# Editing a minibinder against bacterial threonine synthase

The binder covers a broad surface of its target, a bacterial threonine synthase sequence that may represent a single domain. That surface runs from the N-terminal strands across a helix to the loops and strand near the C-terminus, mixing hydrophobic and charged side chains. The binder has 81 residues and is built mainly of β-strands.

Target: MKLLHCLTCGDMILLRPEHRTCFCGASGGHYLEDGETVEQTAGTVSIALHNHDLRTAMQAFHHDPTVWSPLMVFRAYINPHCETDVRYVAPSPPAA

Starting binder: GDDDDDVNFYFYGDNYDYEPRPGSDYYVNVRISERPERTDDELTVRVFIELRFRDGSRFASYLRFIFRRDGNNWRIYDVRQ

Predicted complex (target, then binder):
């Protein structure tokens, strides 16, 4: 699962099939129809969250929300710019 | 049945088998709130995230992971500060 991190306002947002924008409106993106590739504003950061680790953490928390465990930590990383499943596009001009 | 063992969580990119690539520095820490906010159709889990970039800069935030009920399961709906 990918998040967009806007370096202008510091916002982090979930990308969805519909276009989403950050709090300040400078950045946005969406999932393409393949459900794997995202398109997002150039100059933003793509953060990849490991879906298996996310599921394991949420299931453990759902089972017992009072127990802290190493399963509550999940793998994530900053996507390098060479990744082919992240497409960077110029920001759209603001409406006049 | 009615067994909680069958509860699933759905995320975007679930058909994508992603492997981390070498050369990225990152750190993620999960911090779960003392009390999850749950209604009949919405579940919110608080997550602490910390990023460390190659240039030595650092960002940290608390995020709310918001799930919507999908039958007996939960589907990610939003992530926001």
């Amino acid at each position: 699962m990918k998040l967009l991190h806007c370096l202008t306002c510091g916002d982090m947002i979930l990308l969805r099939p519909e276009h989403r924008t950050c709090f300040c409106g400078a950045s946005g993106g969406h999932y393409l129809e393949d459900g794997e590739t995202v398109e997002q504003t150039a100059g933003t950061v793509s953060i990849a969250l490991h879906n298996h680790d996310l599921r394991t953490a949420m299931q453990a928390f759902h089972h017992d929300p009072t127990v802290w465990s190493p399963l509550m930590v999940f793998r994530a990383y900053i996507n390098p710019h060479c990744e082919t499943d992240v497409r960077y596009v110029a920001p759209s001009p603001p409406a006049a | 049945g009615d067994d909680d063992d069958d509860v699933n969580f759905y995320f975007y990119g679930d058909n994508y088998d992603y492997e981390p690539r070498p050369g990225s520095d990152y750190y993620v820490n999960v911090r779960i709130s003392e009390r999850p906010e749950r209604t009949d159709d919405e579940l919110t889990v608080r997550v602490f995230i910390e990023l460390r970039f190659r240039d030595g800069s650092r960002f940290a935030s608390y995020l709310r992971f918001i799930f919507r009920r999908d039958g007996n399961n939960w589907r990610i709906y939003d992530v926001r500060q």

Every structure and binding change here is a computational prediction, not an experimental observation. Each mutant is made from the running best and compared with it. Its edits arrive together, so their separate contributions can only be inferred.

## Phe67→Leu/Tyr77→Ile/Val79→Ile

In this model, these edits appear to leave the binder worse at binding the target. Leu67 loses the phenylalanine's contact with target Met58, perhaps for lack of reach. Ile77 keeps the backbone hydrogen bond to target Arg16 but no longer lies against it, and Ile79 trades target Leu3 for Met1.

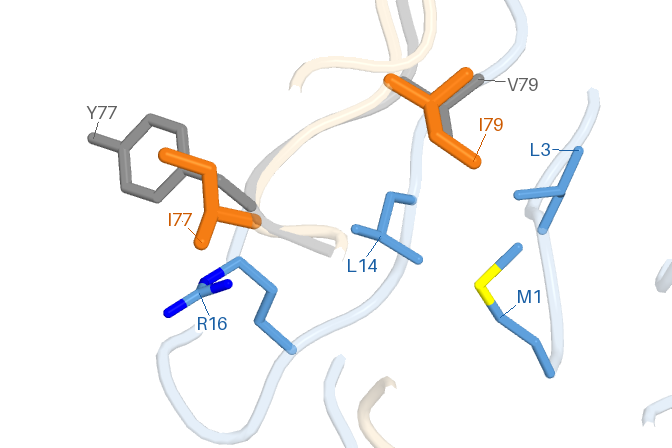
Val79→Ile and Tyr77→Ile near target Met1, Leu3, Leu14 and Arg16, with old side chains gray, new ones orange and target residues blue. Each close-up shows one of several predicted models, with close polar atoms joined by dashes; the text counts only contacts that most of the models share.

## Glu19→Asp/Arg21→Met/Pro36→Val

Predicted binding comes out about equal to the running best, which stays in place. Met21 gives up a salt bridge to target Glu83, Val36 loses target Phe61 and Pro65, and position 19 has no stable partner either way. These loop contacts seem dispensable.

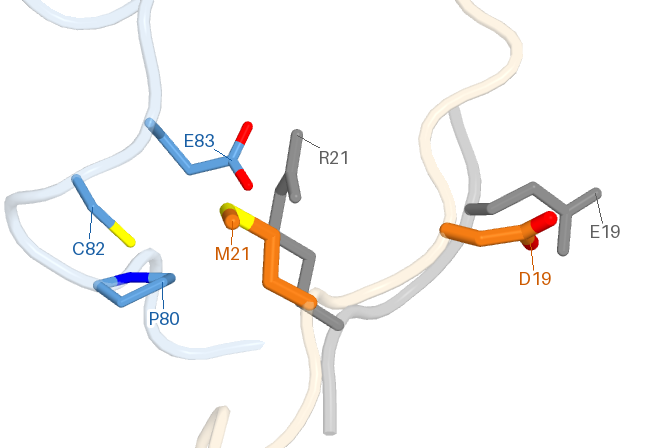
Arg21→Met and Glu19→Asp, with target Pro80, Cys82 and Glu83.

## Phe9→Tyr/Phe11→Leu/Ile32→Met

This combination compromises predicted affinity. On the target helix, Tyr9 gains a hydrogen bond to the Met58 backbone but loses His62, while Leu11 exchanges Arg55 for Asn51. Met32 leaves target Phe61 and only grazes Trp68 and Met72. The new hydrogen bond apparently cannot make up for the altered packing.

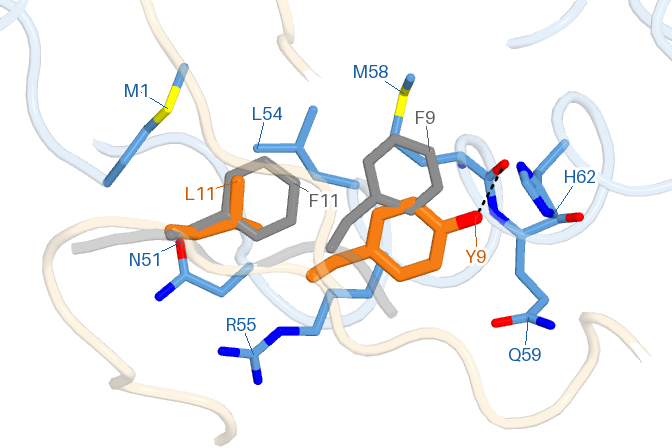
Phe9→Tyr and Phe11→Leu, with target Leu54, Arg55, Met58 and His62.

## Tyr18→Arg/Val30→Ile/Arg31→Trp

The model places this mutant level with the running best, so it is not kept. Arg18 forms salt bridges with target Glu83 and Asp85, but gives up Ala48 and Tyr77 and approaches the like-charged Lys2, so gains and costs may cancel. Ile30 still meets target Phe74, and Trp31 settles against target Trp68.

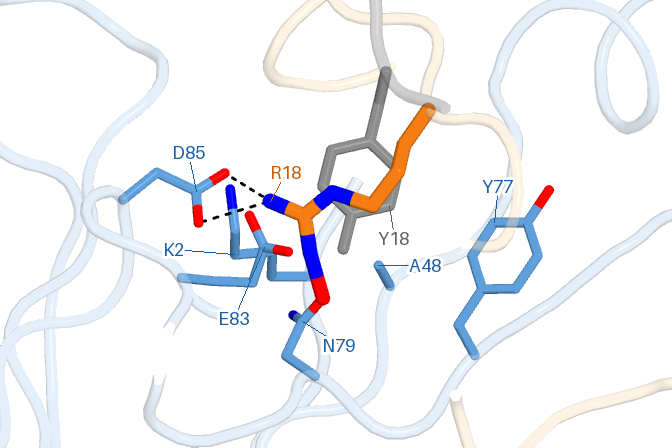
Tyr18→Arg, with target Lys2, Tyr77, Glu83 and Asp85.

## Tyr26→Glu/Ile32→Val/Arg38→Lys

These edits appear to make a better binder in the model, and all are carried into the new running best. Val32, in the binder's second strand, leaves target Phe61 for Trp68 and Phe74 and forms a backbone-to-backbone hydrogen bond with Met72. The smaller side chain may let the chains draw closer. Glu26 shifts from target Tyr77 to Ile78, while Lys38, like the arginine, only brushes target His62.

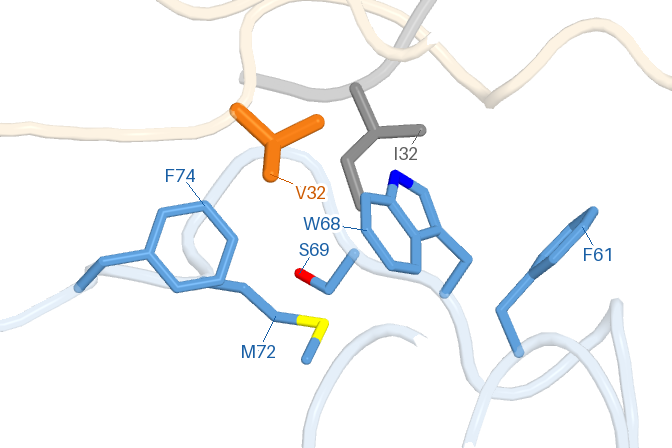
Ile32→Val, with target Phe61, Trp68, Met72 and Phe74.

## Val32→Glu/Leu51→Ser/Phe65→Val

Predicted binding comes out far weaker, and the model cannot place the binder reliably. Glu32 brings a charge to the spot beside target Trp68 and Phe74. Ser51 and Val65 shrink side chains that covered target Met12 and Ile47, and Leu49 and Leu54, respectively. Any of these could undermine the hydrophobic center.

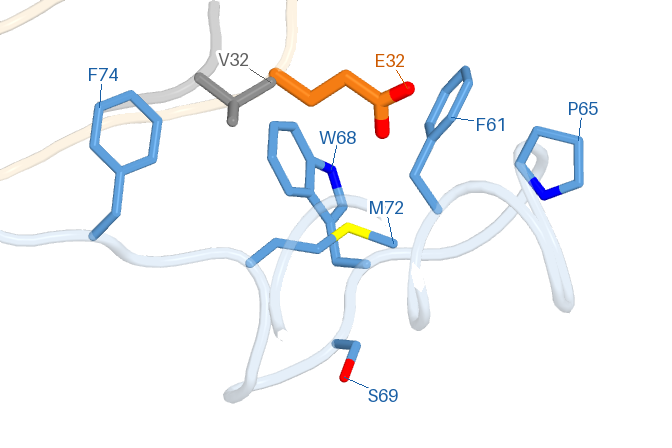
Val32→Glu, with target Trp68, Met72 and Phe74.

## Phe11→Gln/Arg35→Tyr/Tyr77→Trp

This set lowers predicted affinity. Polar Gln11 loses the ring's hold on target Met1, Asn51, Leu54 and Arg55, and nearby backbone hydrogen bonds to the helix also go, making it the likeliest cause. Tyr35 moves from target Trp68 to Ser69 and Pro70, and Trp77 retains the backbone bond to target Arg16.

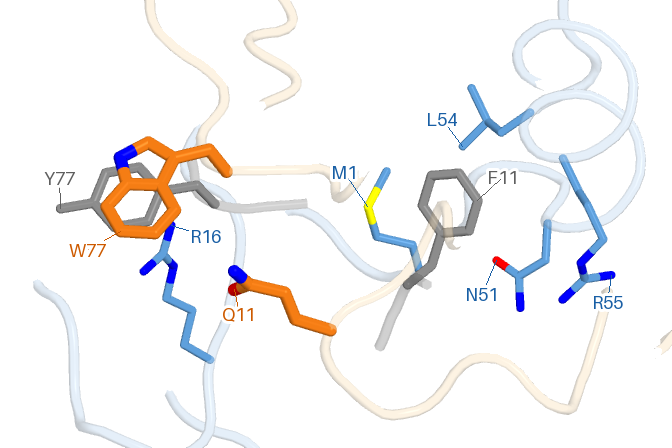
Phe11→Gln and Tyr77→Trp, with target Met1, Arg16, Leu54 and Arg55.

## Tyr12→His/Asp14→Gln/Arg21→Met

The prediction puts this mutant far below the running best. His12 keeps target Pro17 and Tyr31 but loses Leu14, Arg16 and a backbone hydrogen bond to Asn51. Neutral Gln14 forfeits a salt bridge to target Arg55 and its own bond to Asn51. Met21, now against target Pro80 and Cys82, was tolerated earlier, which points toward the other edits.

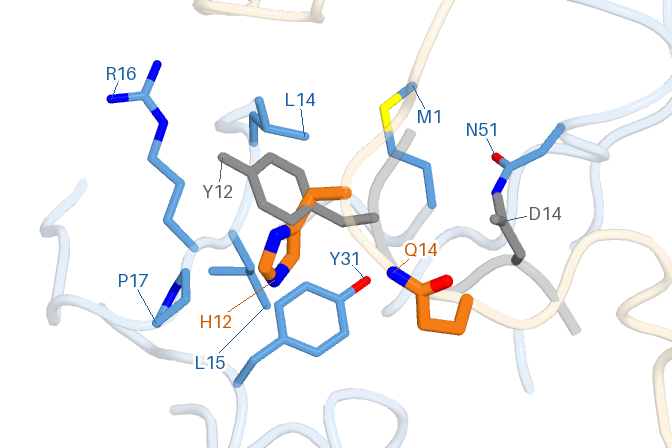
Tyr12→His and Asp14→Gln, with target Leu14, Arg16, Pro17, Tyr31 and Asn51.

## Phe11→Met/Phe65→Tyr/Phe67→Lys

In this model, the binder appears much worse, with no trustworthy binding arrangement. The original rings covered target Met1, Leu49, Leu54 and Met58. A hydroxyl at 65 and a charge at 67 would be costly to bury there, and flexible Met11 may replace a flat ring poorly.

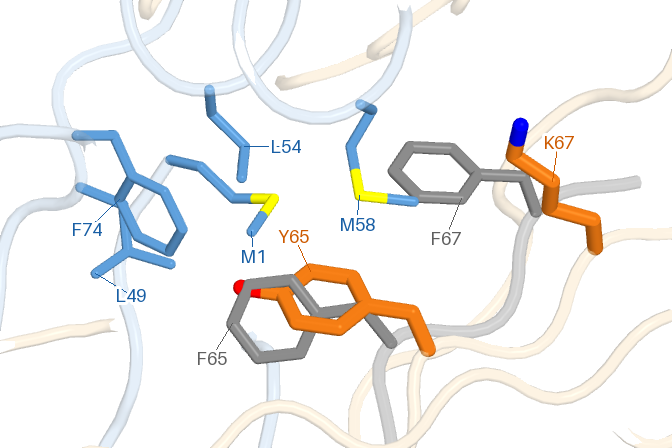
Phe65→Tyr and Phe67→Lys, with target Leu49, Leu54 and Met58.

## Phe9→Asp/Arg35→Glu/Ile76→Thr

Computed binding comes out weaker. Asp9 lets go of the target helix, and binder Val7 loses target Gln59 and His62. Thr76 still touches target Met1 and Leu14, and Glu35 keeps target Trp68 while adding Thr66, so the missing ring is the most plausible explanation.

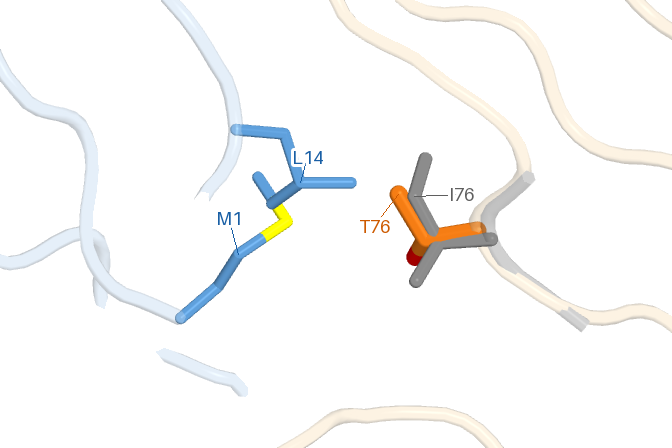
Ile76→Thr, with target Met1 and Leu14.

## Asn8→Trp/Val30→Met/Leu63→Tyr

These edits leave predicted affinity essentially unchanged and are not kept. Met30 extends beyond target Phe74 to Leu49 and Ala76, Tyr63 adds a hydrogen bond to the target Gly10 backbone, and Trp8 hardly engages. Losses elsewhere, including binder Asp14's salt bridge to target Arg55, may offset the gains.

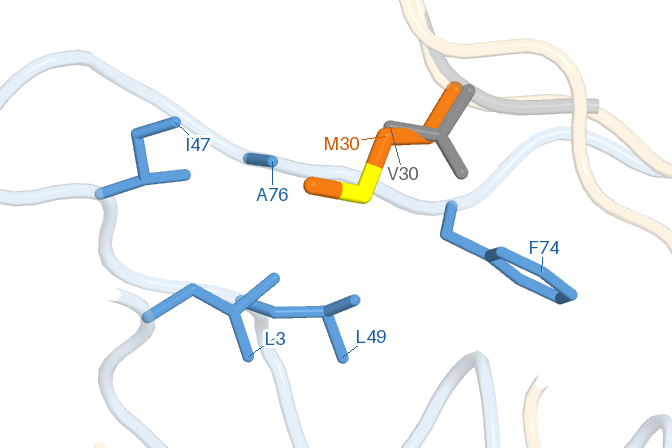
Val30→Met, with target Leu49, Phe74 and Ala76.

## Val47→Lys/Leu51→Lys/Phe53→Asn

The model ranks this mutant far below the running best and finds no dependable complex. The binder's third strand had offered Leu51 to target His5, Met12 and Ile47, and Phe53 to target Val45 and Ile78, with binder Val47 skimming target Phe74. Charged and polar replacements probably cannot pay for burial against this largely nonpolar surface.

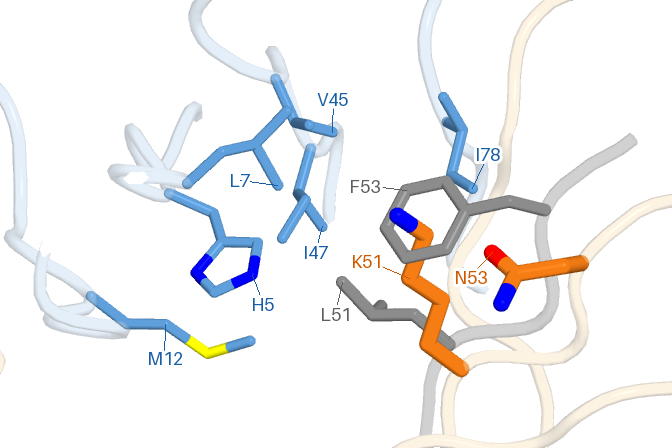
Leu51→Lys and Phe53→Asn laid onto the earlier design's pose, with target Met12, Val45, Ile47 and Ile78.

## Asp4→Pro/Tyr12→Arg/Pro36→Tyr

Here the binder appears worse at binding in the model. Arg12 gains a backbone bond to target Met1 but abandons Leu14, Arg16 and Pro17, again suggesting that tyrosine fits this site better. Tyr36 loses target Trp68, and binder Val30's backbone bond to target Phe74 disappears. Position 4 stays unengaged.

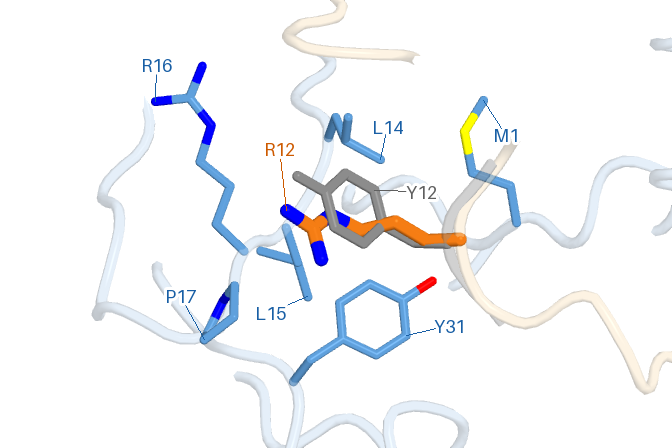
Tyr12→Arg, with target Met1, Leu14, Arg16, Pro17 and Tyr31.

## Phe9→Gln/Pro20→Met/Glu26→Asp

With these edits, predicted binding is weaker. Gln9, like aspartate before it, loses target Arg55, Met58, Gln59 and His62, so charge alone is unlikely to be the problem. Met20 finds no lasting partner, and Asp26 stays against target Ile78.

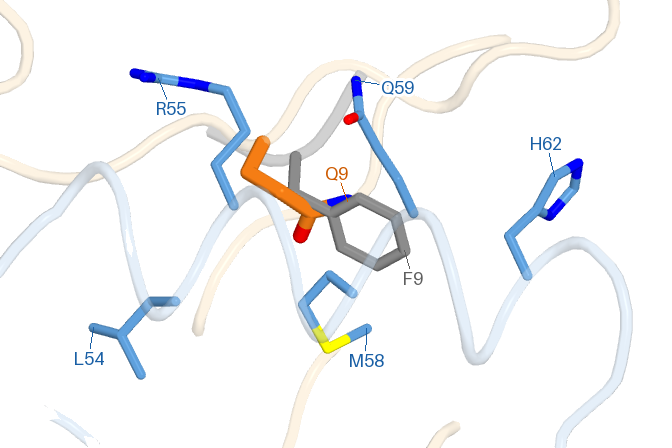
Phe9→Gln, with target Arg55, Met58, Gln59 and His62.

## Asp4→Asn/Val28→Tyr/Phe67→Val

This combination sharply reduces predicted affinity and leaves the binder's placement uncertain. Val28 sat against target Ala76, Tyr77 and Ile78, where tyrosine may be too bulky. Val67 removes the ring that met target Met58, while Asp4 had no stable contact to lose.

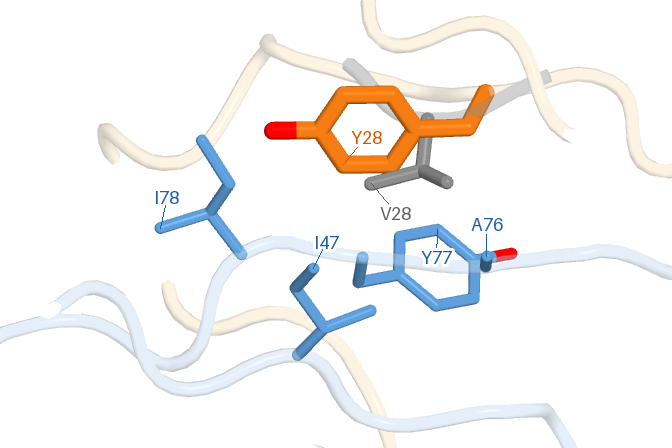
Val28→Tyr, with target Ala76, Tyr77 and Ile78.

## Glu19→Ile/Arg35→Pro/Trp74→Phe

The model places this mutant above the running best, and all its edits are carried forward. Pro35 keeps the contact with target Trp68 and may stiffen the binder's loop. Phe74 rests against target His62, which the tryptophan only grazed, and binder Lys38 now hydrogen-bonds to the backbone of that histidine. Ile19 has no steady partner, so the contacts do not explain any part it plays.

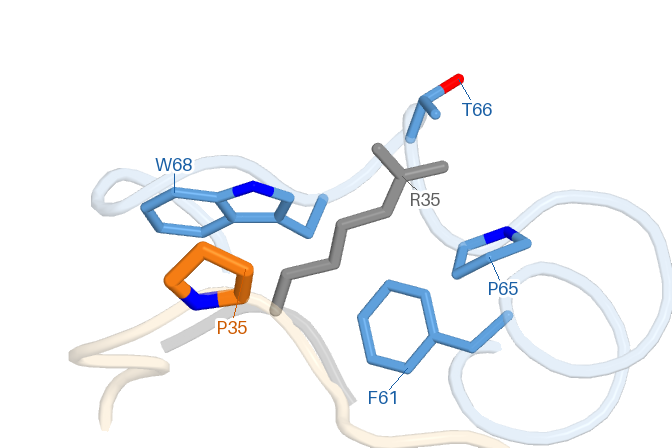
Arg35→Pro, with target Phe61, Pro65, Thr66 and Trp68.

## Phe9→Leu/Tyr27→Arg/Val28→Glu

In this model, the mutant appears far worse and has no reliable docked position. Leu9 is hydrophobic but lacks the ring that spanned target Met58, Gln59 and His62. Glu28 puts a charge where valine met target Ala76, Tyr77 and Ile78. Tyr27 had little contact, making it a less obvious cause.

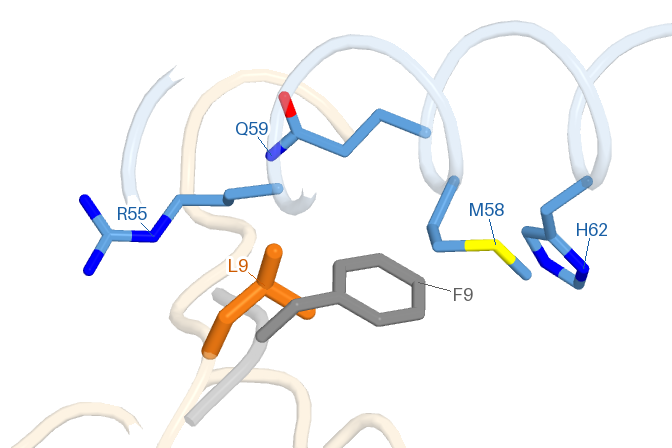
Phe9→Leu, with target Arg55, Met58, Gln59 and His62.

## Glu26→Tyr/Glu34→Ile/Pro35→Tyr

Predicted binding comes out much weaker. Tyr26 meets target Ile78 and Ile34 reaches target Phe61 and Met72, but Tyr35 loses target Trp68. Binder Val30 and Gly13 also lose their backbone bonds to target Phe74 and Gly35, suggesting that the binder has shifted.

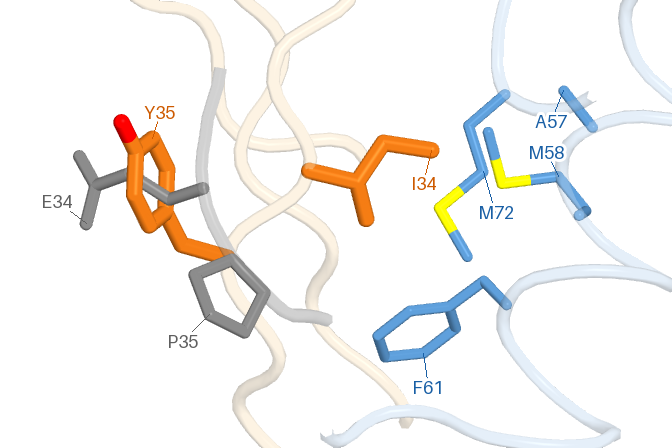
Glu34→Ile and Pro35→Tyr, with the old binder laid onto the new pose, near target Met58, Phe61 and Met72.

## Gly13→Asp/Lys38→Thr/Leu51→Phe

These edits severely compromise predicted affinity. Asp13 gains a salt bridge to target Lys2 and hydrogen bonds to Met1, Tyr31 and Asn51, but loses glycine's backbone bond to Gly35. Thr38 releases target His62 and Pro65, and Phe51 trades target His5 for Ile78. Binder Val28 and Val30 lose packing too, which may outweigh the polar gains.

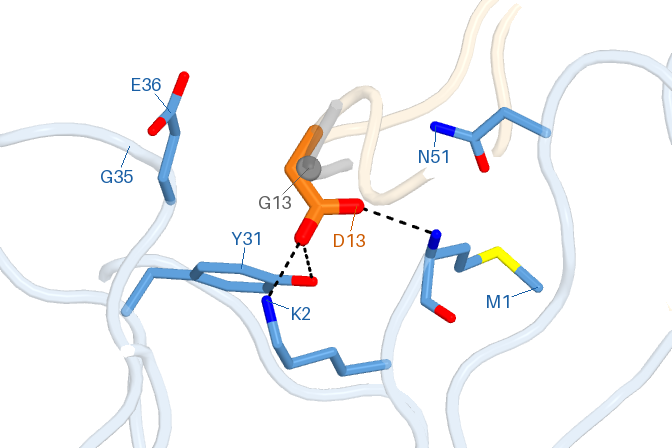
Gly13→Asp, with target Met1, Lys2, Tyr31, Gly35 and Asn51.

## What the predictions favor

The best design overall carries Glu19→Ile/Tyr26→Glu/Ile32→Val/Arg35→Pro/Arg38→Lys/Trp74→Phe. It is predicted to bind far better than the start, through a confidently modelled interface.

Final binder: GDDDDDVNFYFYGDNYDYIPRPGSDEYVNVRVSEPPEKTDDELTVRVFIELRFRDGSRFASYLRFIFRRDGNNFRIYDVRQ

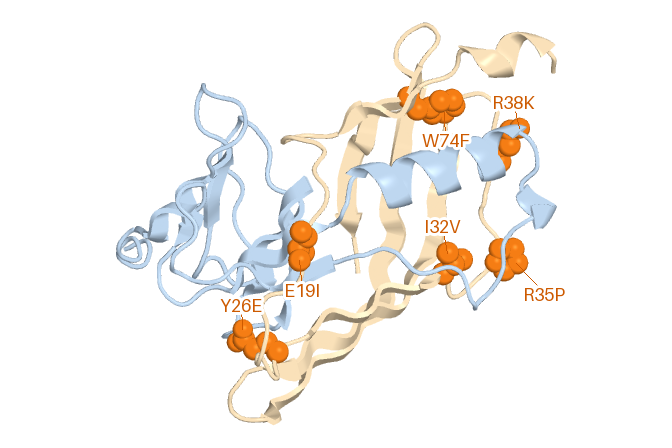
The final complex, with the target pale blue, the binder pale orange and side chains that differ from the start as orange spheres.

The predictions favor phenylalanine at binder positions 9, 11, 65 and 67, covering the target helix around Leu54 and Met58. Binder Tyr12 suits the site lined by target Arg16, Pro17 and Tyr31, while binder Leu51 and Phe53 cover the nonpolar patch around target Met12, Ile47 and Ile78. Every mutant touching these positions fares worse, though always with other edits present.

Along target residues 72 to 78, the model favors compact valines at binder positions 28 and 32 and backbone hydrogen bonds from positions 30 and 32, with room for a larger hydrophobic residue at 30. Binder Pro35 and Lys38 accompany a good fit against target Trp68 and His62, while binder positions 18 and 21 seem more permissive.

The predictions argue against putting charged or polar groups in the hydrophobic center, removing its aromatic rings, crowding position 28, or trading established packing for extra salt bridges.